A helical lysine, held by both chains of an antibody Fv, marks the site on this target, a transcriptional regulator from Collinsella (possibly just one domain of it). All structures and binding outcomes here are computed, not measured.

Target sequence: MAFTETLKAVMDAKNLRSVDITSDEITAPYLSRLLKGKVKEPTWQKALVIINSLDMTVDEFCDLEAKLNAKHDSTTQDKEE

Starting design: VH: QVQLQESGPGLVAPSQSLSITCTVSGFSLTSNFLNWVRQPPGKGLEWLGMIIKKRFEFYNSALKSRLSISKDNSKSQVFLKMNSLHTDDTARYYCAREHSSALLYWGQGTTVTVSS VL: DIVLTQSPASLSASVGETVTITCRASGNIGDFLAWYQQKQGKSPQLLVYYVDKLADGVPSRFSGSGSGTQYSLKINSLQPDDFGSYYCQHSYIIVTFGGGTKLEIK

In silico complex, binder last:
């Protein structure tokens, strides 16, 4: 659950609580289920609302998600051109 | 080639503010995690914070009330500001680009001395 | 925040010896551990990332290992160019460095 892991990590690093995320669209019961892993993936619309409540752009969230959930193997590190 | 270069004031008085500029080339600030690290003379490395893409920042929790990181993508520059300086803030200040959850590219660093 | 404790704080060894530096984390850090070498007056240089992957250009006599809270950097067949300071680093979102290990050649 890459989205949920990233959400938890941002909340922890910024000292955000569930109340800082919840809204009419993202209810406290829904967020609780998401954080407990009882929701596999948020819908796109719910994901956008959550990311915006973190004061992040989608690009920022996705880059952080890629970093935190990177699948490493025995190959070389990436290099720029 | 990837390059980072720090530019700072050299000498600053206590209680004043520190501003350091990191000028980068060979990569895009919009696609990279840029970090600030400092090292007091004879001591270890201390992470200060990072900025990702446009304006999303994370800071060392012990220093966060005094720090801000910002950037200007059009000038390829990242800025570190630290308020309320103490002599303990005397250090060499580095900017570094993250890759694979590690700091692969470092600037040469700039020394800042906080003294009356 | 994760605290990294390196040991030893300093170490003297001869050319040709094998040394091991340890880094202990205050909590489980998984694969998010790197090692850096810093020579006097120079910027740090990445040696190892993701626990055991060598950065480009790093000699194979360097190796990293560990899991959970216990990690090590091993340097086989020490060369004169290997003296300096070594730092472990954890990077999830918040970045933390170990206190460093100064390696001196006898």
């Amino acid at each position: 659950m890459a989205f949920t892991e990233t959400l938890k990590a941002v909340m922890d690093a910024k000292n955000l609580r569930s109340v800082d995320i919840t809204s009419d669209e993202i209810t406290a019961p829904y967020l609780s289920r998401l954080l407990k892993g009882k929701v596999k993936e948020p819908t796109w619309q719910k994901a956008l609302v959550i990311i915006n409540s973190l004061d992040m752009t989608v690009d920022e969230f996705c880059d952080l998600e890629a970093k935190l959930n990177a699948k490493h193997d025995s190959t070389t590190q990436d290099k720029e051109e | 080639q990837v390059q980072l270069q720090e530019s700072g004031p050299g000498l600053v008085a206590p209680s004043q503010s520190l501003s350091i500029t990191c000028t980068v080339s060979g990569f895009s600030l919009t696609s990279n995690f840029l970090n600030w690290v400092r090292q007091p003379p004879g001591k270890g490395l201390e992470w200060l914070g990072m900025i990702i893409k446009k304006r999303f920042e994370f800071y060392n929790s012990a220093l966060k009330s005094r720090l801000s990181i910002s950037k200007d993508n059009s000038k390829s520059q990242v800025f570190l500001k630290m308020n309320s300086l103490h002599t303990d803030d005397t250090a060499r200040y580095y900017c570094a680009r993250e890759h694979s959850s590690a700091l692969l590219y470092w600037g040469q660093g700039t020394t800042v001395t906080v003294s009356s | 925040d994760i605290v990294l404790t390196q040991s030893p704080a300093s170490l003297s060894a001869s050319v040709g010896e094998t040394v091991t530096i340890t880094c202990r984390a205050s909590g489980n850090i998984g694969d998010f551990l790197a090692w850096y070498q810093q020579k006097q007056g120079k910027s740090p240089q990445l040696l190892v990332y993701y626990v055991d992957k060598l950065a480009d250009g790093v000699p194979s006599r360097f190796s990293g290992s560990g899991s959970g809270t216990q990690y090590s950097l091993k340097i086989n067949s020490l060369q004169p160019d290997d003296f300096g300071s070594y730092y472990c680093q954890h990077s999830y979102i918040i970045v933390t460095f170990g206190g460093g290990t100064k390696l001196e050649i006898k």

Numbering is sequential along each chain; antibody residues carry VH or VL, and all others are the target's. The lysine, Lys67, forms a salt bridge with VH Glu98 and hydrogen-bonds to CDR-L3. Nearby, CDR-H2 meets the acidic Asp59, Glu60 and Asp63, while VL Ile93 lies across a nonpolar patch of Ala9, Val10, Ala13, Leu64 and Leu68.

If I introduce VL Ser91Asn, does binding go down? No, it is predicted to go up. Both residues hydrogen-bond to Lys67 from CDR-L3, so the contacts alone do not explain the gain, though the longer amide may meet the lysine at a better angle. This variant becomes the best design so far.

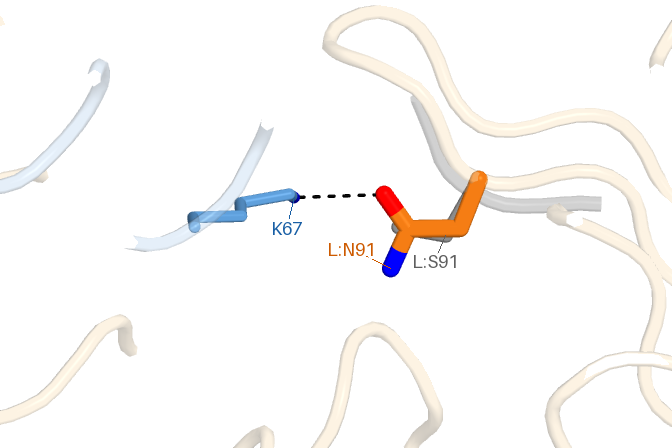
VL Ser91Asn is shown with the old side chain in gray, the new one in orange and target Lys67 in blue. These views use one predicted model apiece and draw its polar contacts as dashes; a bond that most other predictions lack is treated as absent in the text.

What would you expect from VL Tyr92Phe? Expect weaker binding, so tyrosine stays. Without its hydroxyl, this CDR-L3 residue still touches Ala9 and Leu68 and keeps its backbone hydrogen bond to Lys67. Contacts rearrange elsewhere, around Thr76 and Asp78, but offer no clear cause for the loss.

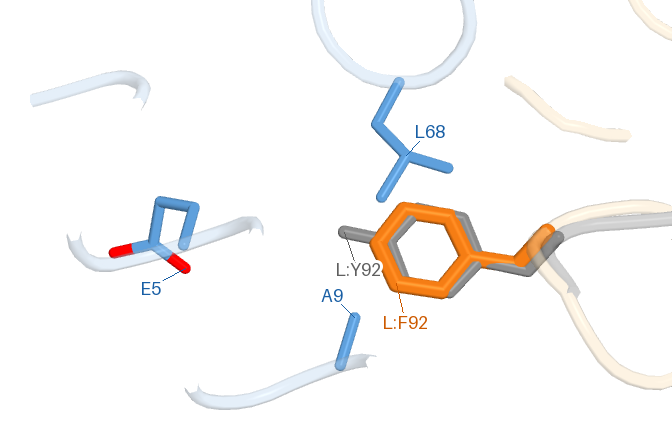
VL Tyr92Phe is shown with target Glu5, Ala9 and Leu68.

Does VL Asp56Ser weaken binding? No, predicted binding looks unaffected. The CDR-L2 aspartate sits near Asp78, another negative charge, whereas serine rests against Gln77. Relieving that repulsion apparently matters little, and aspartate remains.

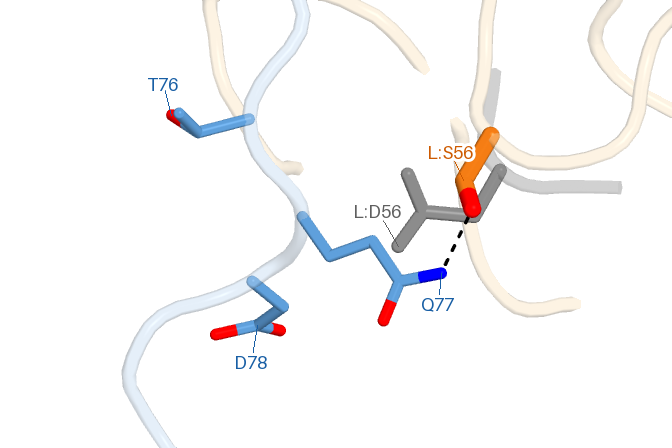
VL Asp56Ser is shown with target Thr76, Gln77 and Asp78.

Does VH Arg55Leu make a better or a worse binder? Neither; the variant is predicted to be comparable and is not kept. Arginine only grazes Glu60, while leucine hydrogen-bonds to it through the CDR-H2 backbone. Elsewhere, VH His99 loses contact with Asp78, perhaps offsetting any benefit.

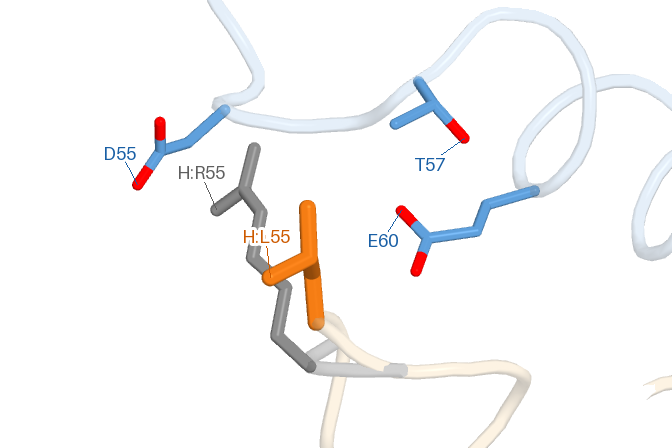
VH Arg55Leu is shown with target Asp55, Thr57 and Glu60.

How does VL Tyr92Trp affect recognition of the target? Predicted recognition suffers, and tyrosine stays again. The larger ring preserves the contacts with Ala9, Leu68 and Lys67, leaving the loss unexplained locally. As with phenylalanine, VH Arg97 gains a salt bridge to Asp78 while VH His99 lets go of that residue. An aromatic ring alone seems insufficient here.

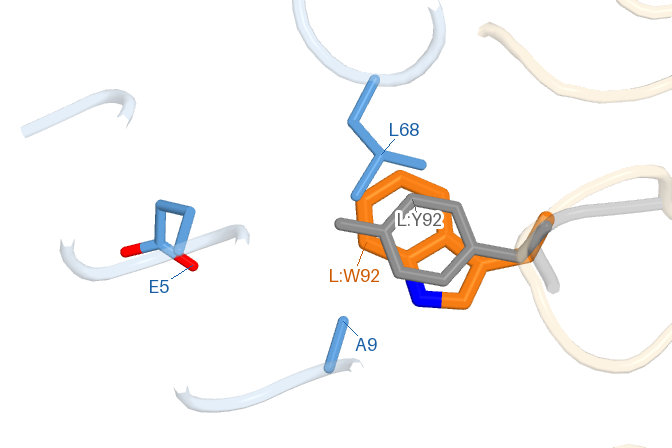
VL Tyr92Trp is shown with target Glu5, Ala9 and Leu68.

If I introduce VH Phe56Ala, does binding go down? No, predicted binding rises sharply. In CDR-H2, phenylalanine lies against Lys14, Asp55, Met56 and Glu60; alanine keeps only the latter two, along with the backbone hydrogen bond to Glu60. Meanwhile, VH Lys53 gains its own backbone bond to Glu60, and VH Arg55 settles against Asp55 and Thr57. Removing a bulky ring from these largely charged surroundings may let the loop sit better. The replacement is carried forward.

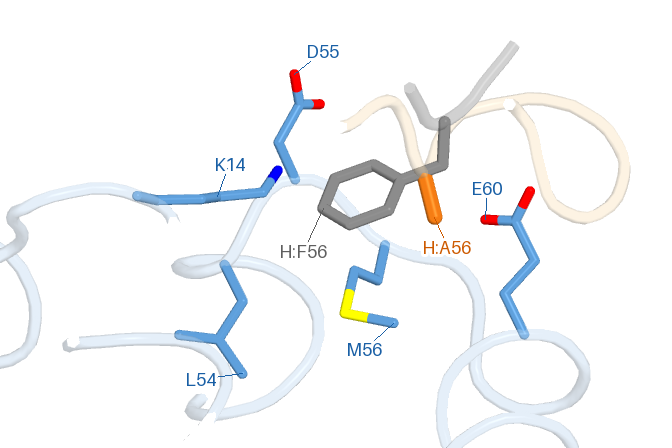
VH Phe56Ala is shown with target Lys14, Asp55, Met56 and Glu60.

What would you expect from VH Ala56Lys? Expect much weaker binding. Lysine adds a salt bridge to Asp55 and a hydrogen bond to its backbone, but brings positive charge close to Lys14. VH Lys53 and VH Lys54 also lose their backbone bonds to Glu60. Repulsion and renewed bulk probably outweigh the new pairing, so alanine stays.

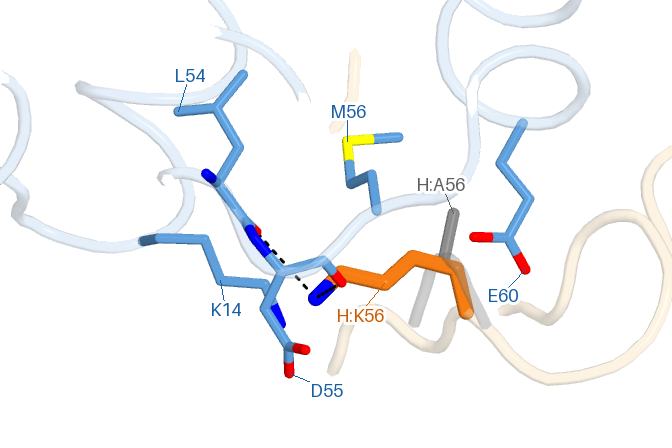
VH Ala56Lys is shown with target Lys14, Asp55, Met56 and Glu60.

Does VH Ser100Glu weaken binding? No, computed binding is about the same. Neither residue makes a lasting target contact from this CDR-H3 position, although the antibody sits differently and VL Tyr92 loses its backbone bond to Lys67. The added charge seems to find no partner, and serine is retained.

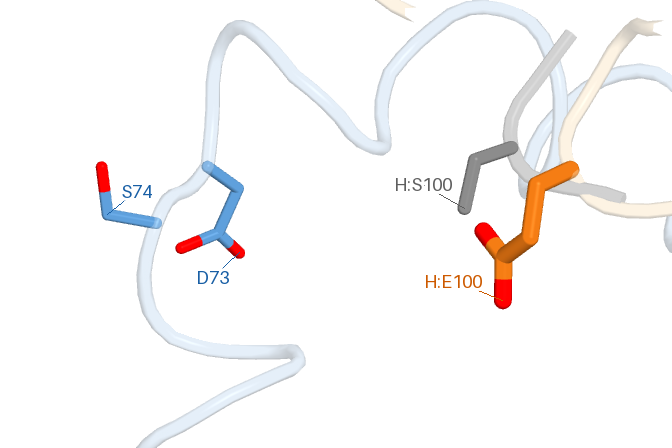
VH Ser100Glu is shown with target Asp73 and Ser74.

Would you judge the binder better or worse with VH Ser31Gly? Neither; it is modelled as comparable. This CDR-H1 position has no steady hold on the target with or without its side chain, which may explain the indifference. The variant is set aside.

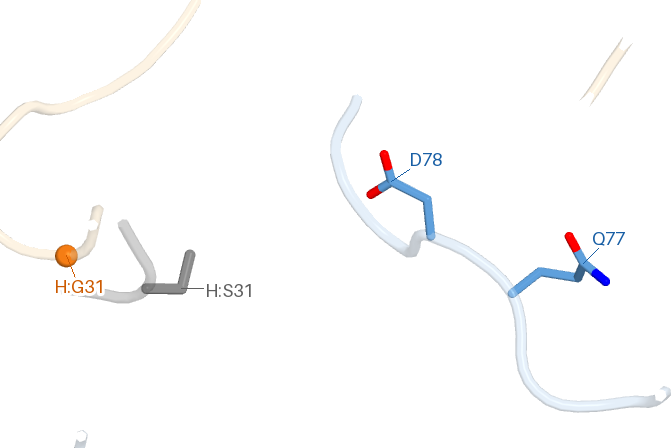
VH Ser31Gly is shown with target Gln77 and Asp78.

What does VH His99Thr do to recognition? Predicted recognition looks essentially the same. Histidine in CDR-H3 merely brushes Asp78, and threonine, in a shifted pose, makes no consistent contact. There is apparently little to lose, and histidine stays.

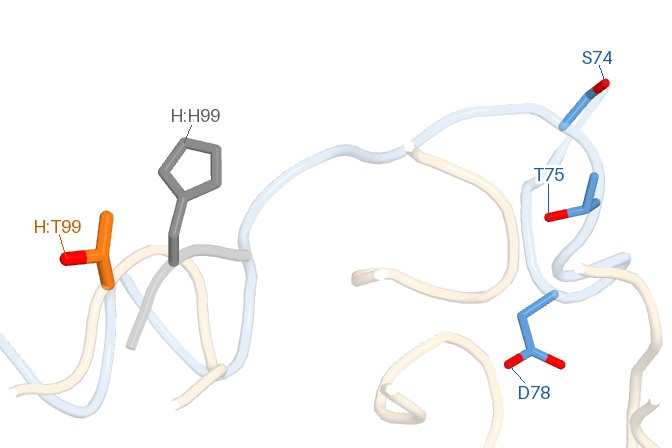
VH His99Thr is shown with target Ser74, Thr75 and Asp78.

If I introduce VH Ser100Pro, does binding drop? No, it is predicted to hold steady. Where serine has no lasting contact, proline skims Thr76 and Gln77, and elsewhere VH Lys54 comes to rest on Thr57. Such a light touch on the target's tail probably adds little, and serine remains.

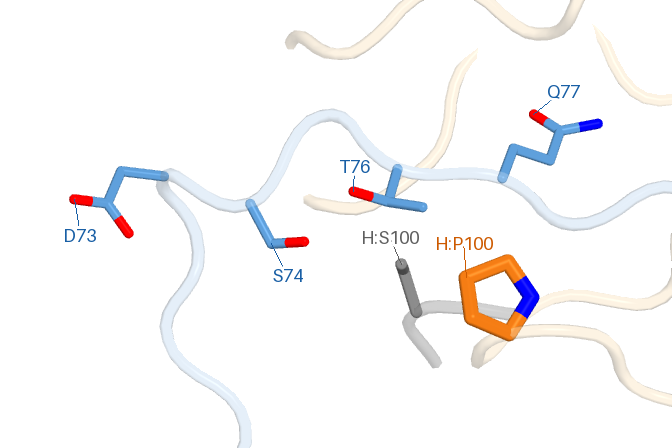
VH Ser100Pro is shown with target Asp73, Ser74, Thr76 and Gln77.

What would you expect from VH Phe33Tyr? Expect stronger binding. The CDR-H1 phenylalanine rests on Asp63, Leu64 and Lys67. Tyrosine keeps the packing against Leu64 and Lys67 and hydrogen-bonds to Asp63, plausibly suiting a spot where nonpolar surface meets a carboxylate. CDR-H2 adjusts too: VH Lys53 gains a salt bridge to Asp59 but loses its backbone bond to Glu60, and VH Lys54 takes over from VH Arg55 against Thr57. This variant becomes the best design so far.

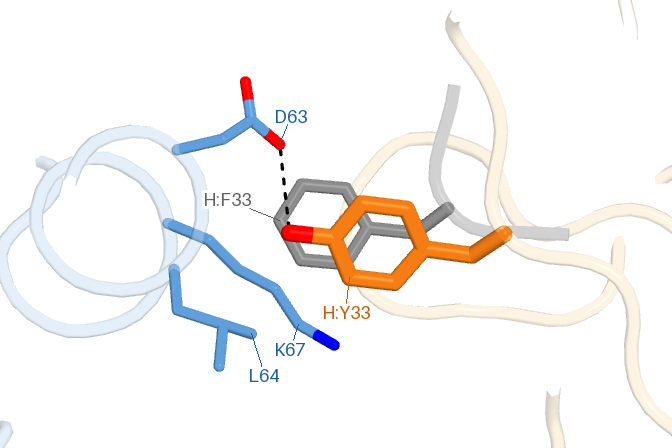
VH Phe33Tyr is shown with target Asp63, Leu64 and Lys67.

Does VH Tyr33His weaken binding? Yes, predicted binding falls steeply, so tyrosine stays. Histidine still hydrogen-bonds to Asp63, but its smaller, more polar ring no longer lies against Leu64 and Lys67. VH Lys53 also loses its packing against Glu60. Taken together, the three residues tried here suggest that the hydrogen bond helps only when the ring's nonpolar contacts survive.

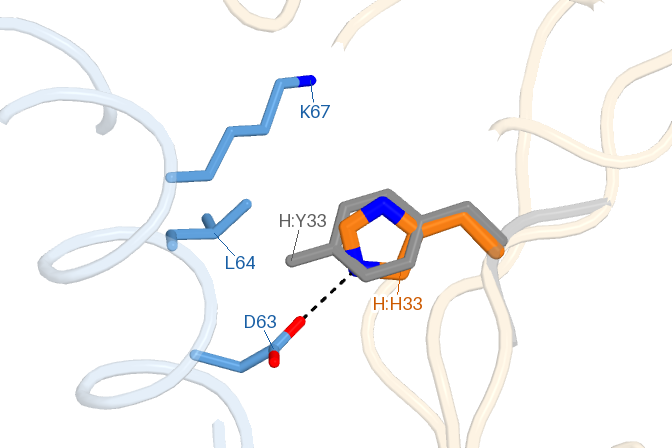
VH Tyr33His is shown with target Asp63, Leu64 and Lys67.

Does VL Ile94Trp make a better or a worse binder? A far worse one is predicted, and isoleucine is kept. Isoleucine touches Ala13 from CDR-L3, whereas the tryptophan variant cannot be placed reliably on the target, so its contacts are unknown. The large ring may simply not fit against that helix.

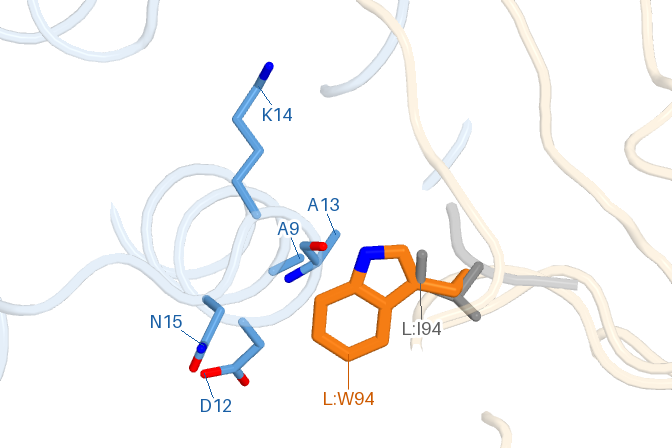
VL Ile94Trp is laid onto the earlier design's pose, with target Ala9, Asp12, Ala13, Lys14 and Asn15.

How does VH His99Thr affect recognition now that VH Tyr33 is in place? Predicted recognition again looks essentially the same. This time histidine lies against Asp78, Lys79 and Glu80 and hydrogen-bonds to the Glu80 backbone, while threonine keeps only Asp78. VL contacts with Ser74 and Gln77 also disappear, suggesting that the tail contributes little. Histidine remains.

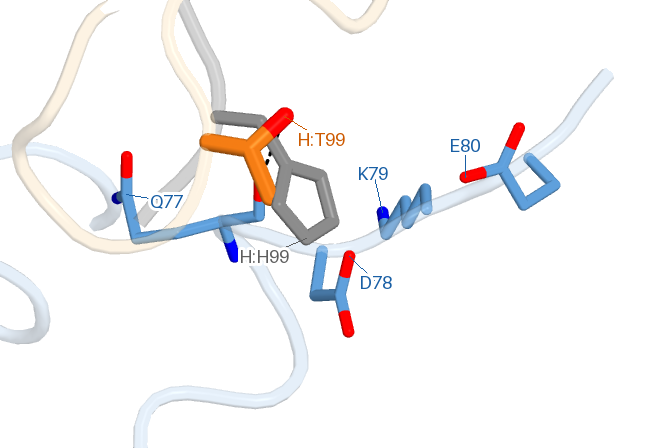
VH His99Thr is shown with target Gln77, Asp78, Lys79 and Glu80.

If I introduce VL Lys53Arg, does binding go down? No, modelled binding holds steady. The CDR-L2 lysine touches His72 and Ser74; arginine lies against His72 and Asp73 and hydrogen-bonds to both backbones. The cost of ordering a possibly flexible tail may cancel the benefit, and lysine stays.

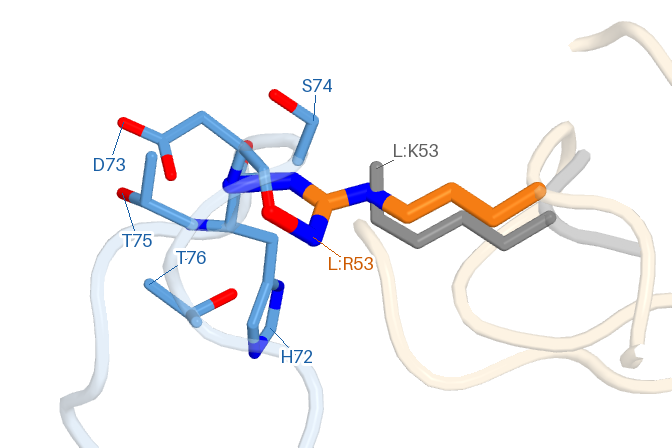
VL Lys53Arg is shown with target His72, Asp73 and Ser74.

The best design overall combines VL Ser91Asn, VH Phe56Ala and VH Phe33Tyr. It is predicted to bind far better than the starting design, with a confidently modelled interface.

Final design: VH: QVQLQESGPGLVAPSQSLSITCTVSGFSLTSNYLNWVRQPPGKGLEWLGMIIKKRAEFYNSALKSRLSISKDNSKSQVFLKMNSLHTDDTARYYCAREHSSALLYWGQGTTVTVSS VL: DIVLTQSPASLSASVGETVTITCRASGNIGDFLAWYQQKQGKSPQLLVYYVDKLADGVPSRFSGSGSGTQYSLKINSLQPDDFGSYYCQHNYIIVTFGGGTKLEIK

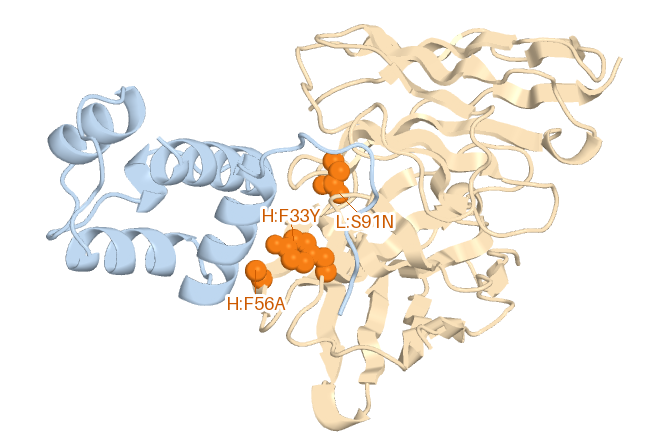
The final complex is shown with the target in pale blue, the binder in pale orange and the side chains that differ from the start as orange spheres.

The predictions favor a binder centred on the helix bearing Lys67. They prefer asparagine to serine at VL 91 as a partner for that lysine, and tyrosine at VH 33, which both covers Leu64 and Lys67 and bonds to Asp63. At VH 56 they favor a small side chain, which seems to let the CDR-H2 backbone engage Glu60, and at VL 92 they favor tyrosine over phenylalanine or tryptophan. The salt bridges of VH Glu98 and VH Lys53 and the nonpolar contacts of VH Phe58 and VL Ile93 also support the modelled interface, though no variant tests them.

The predictions argue against bulk or positive charge at VH 56, a ring that gives up packing at VH 33, and tryptophan at VL 94. Replacements facing the tail, from His72 onward, make little computed difference even when they add hydrogen bonds.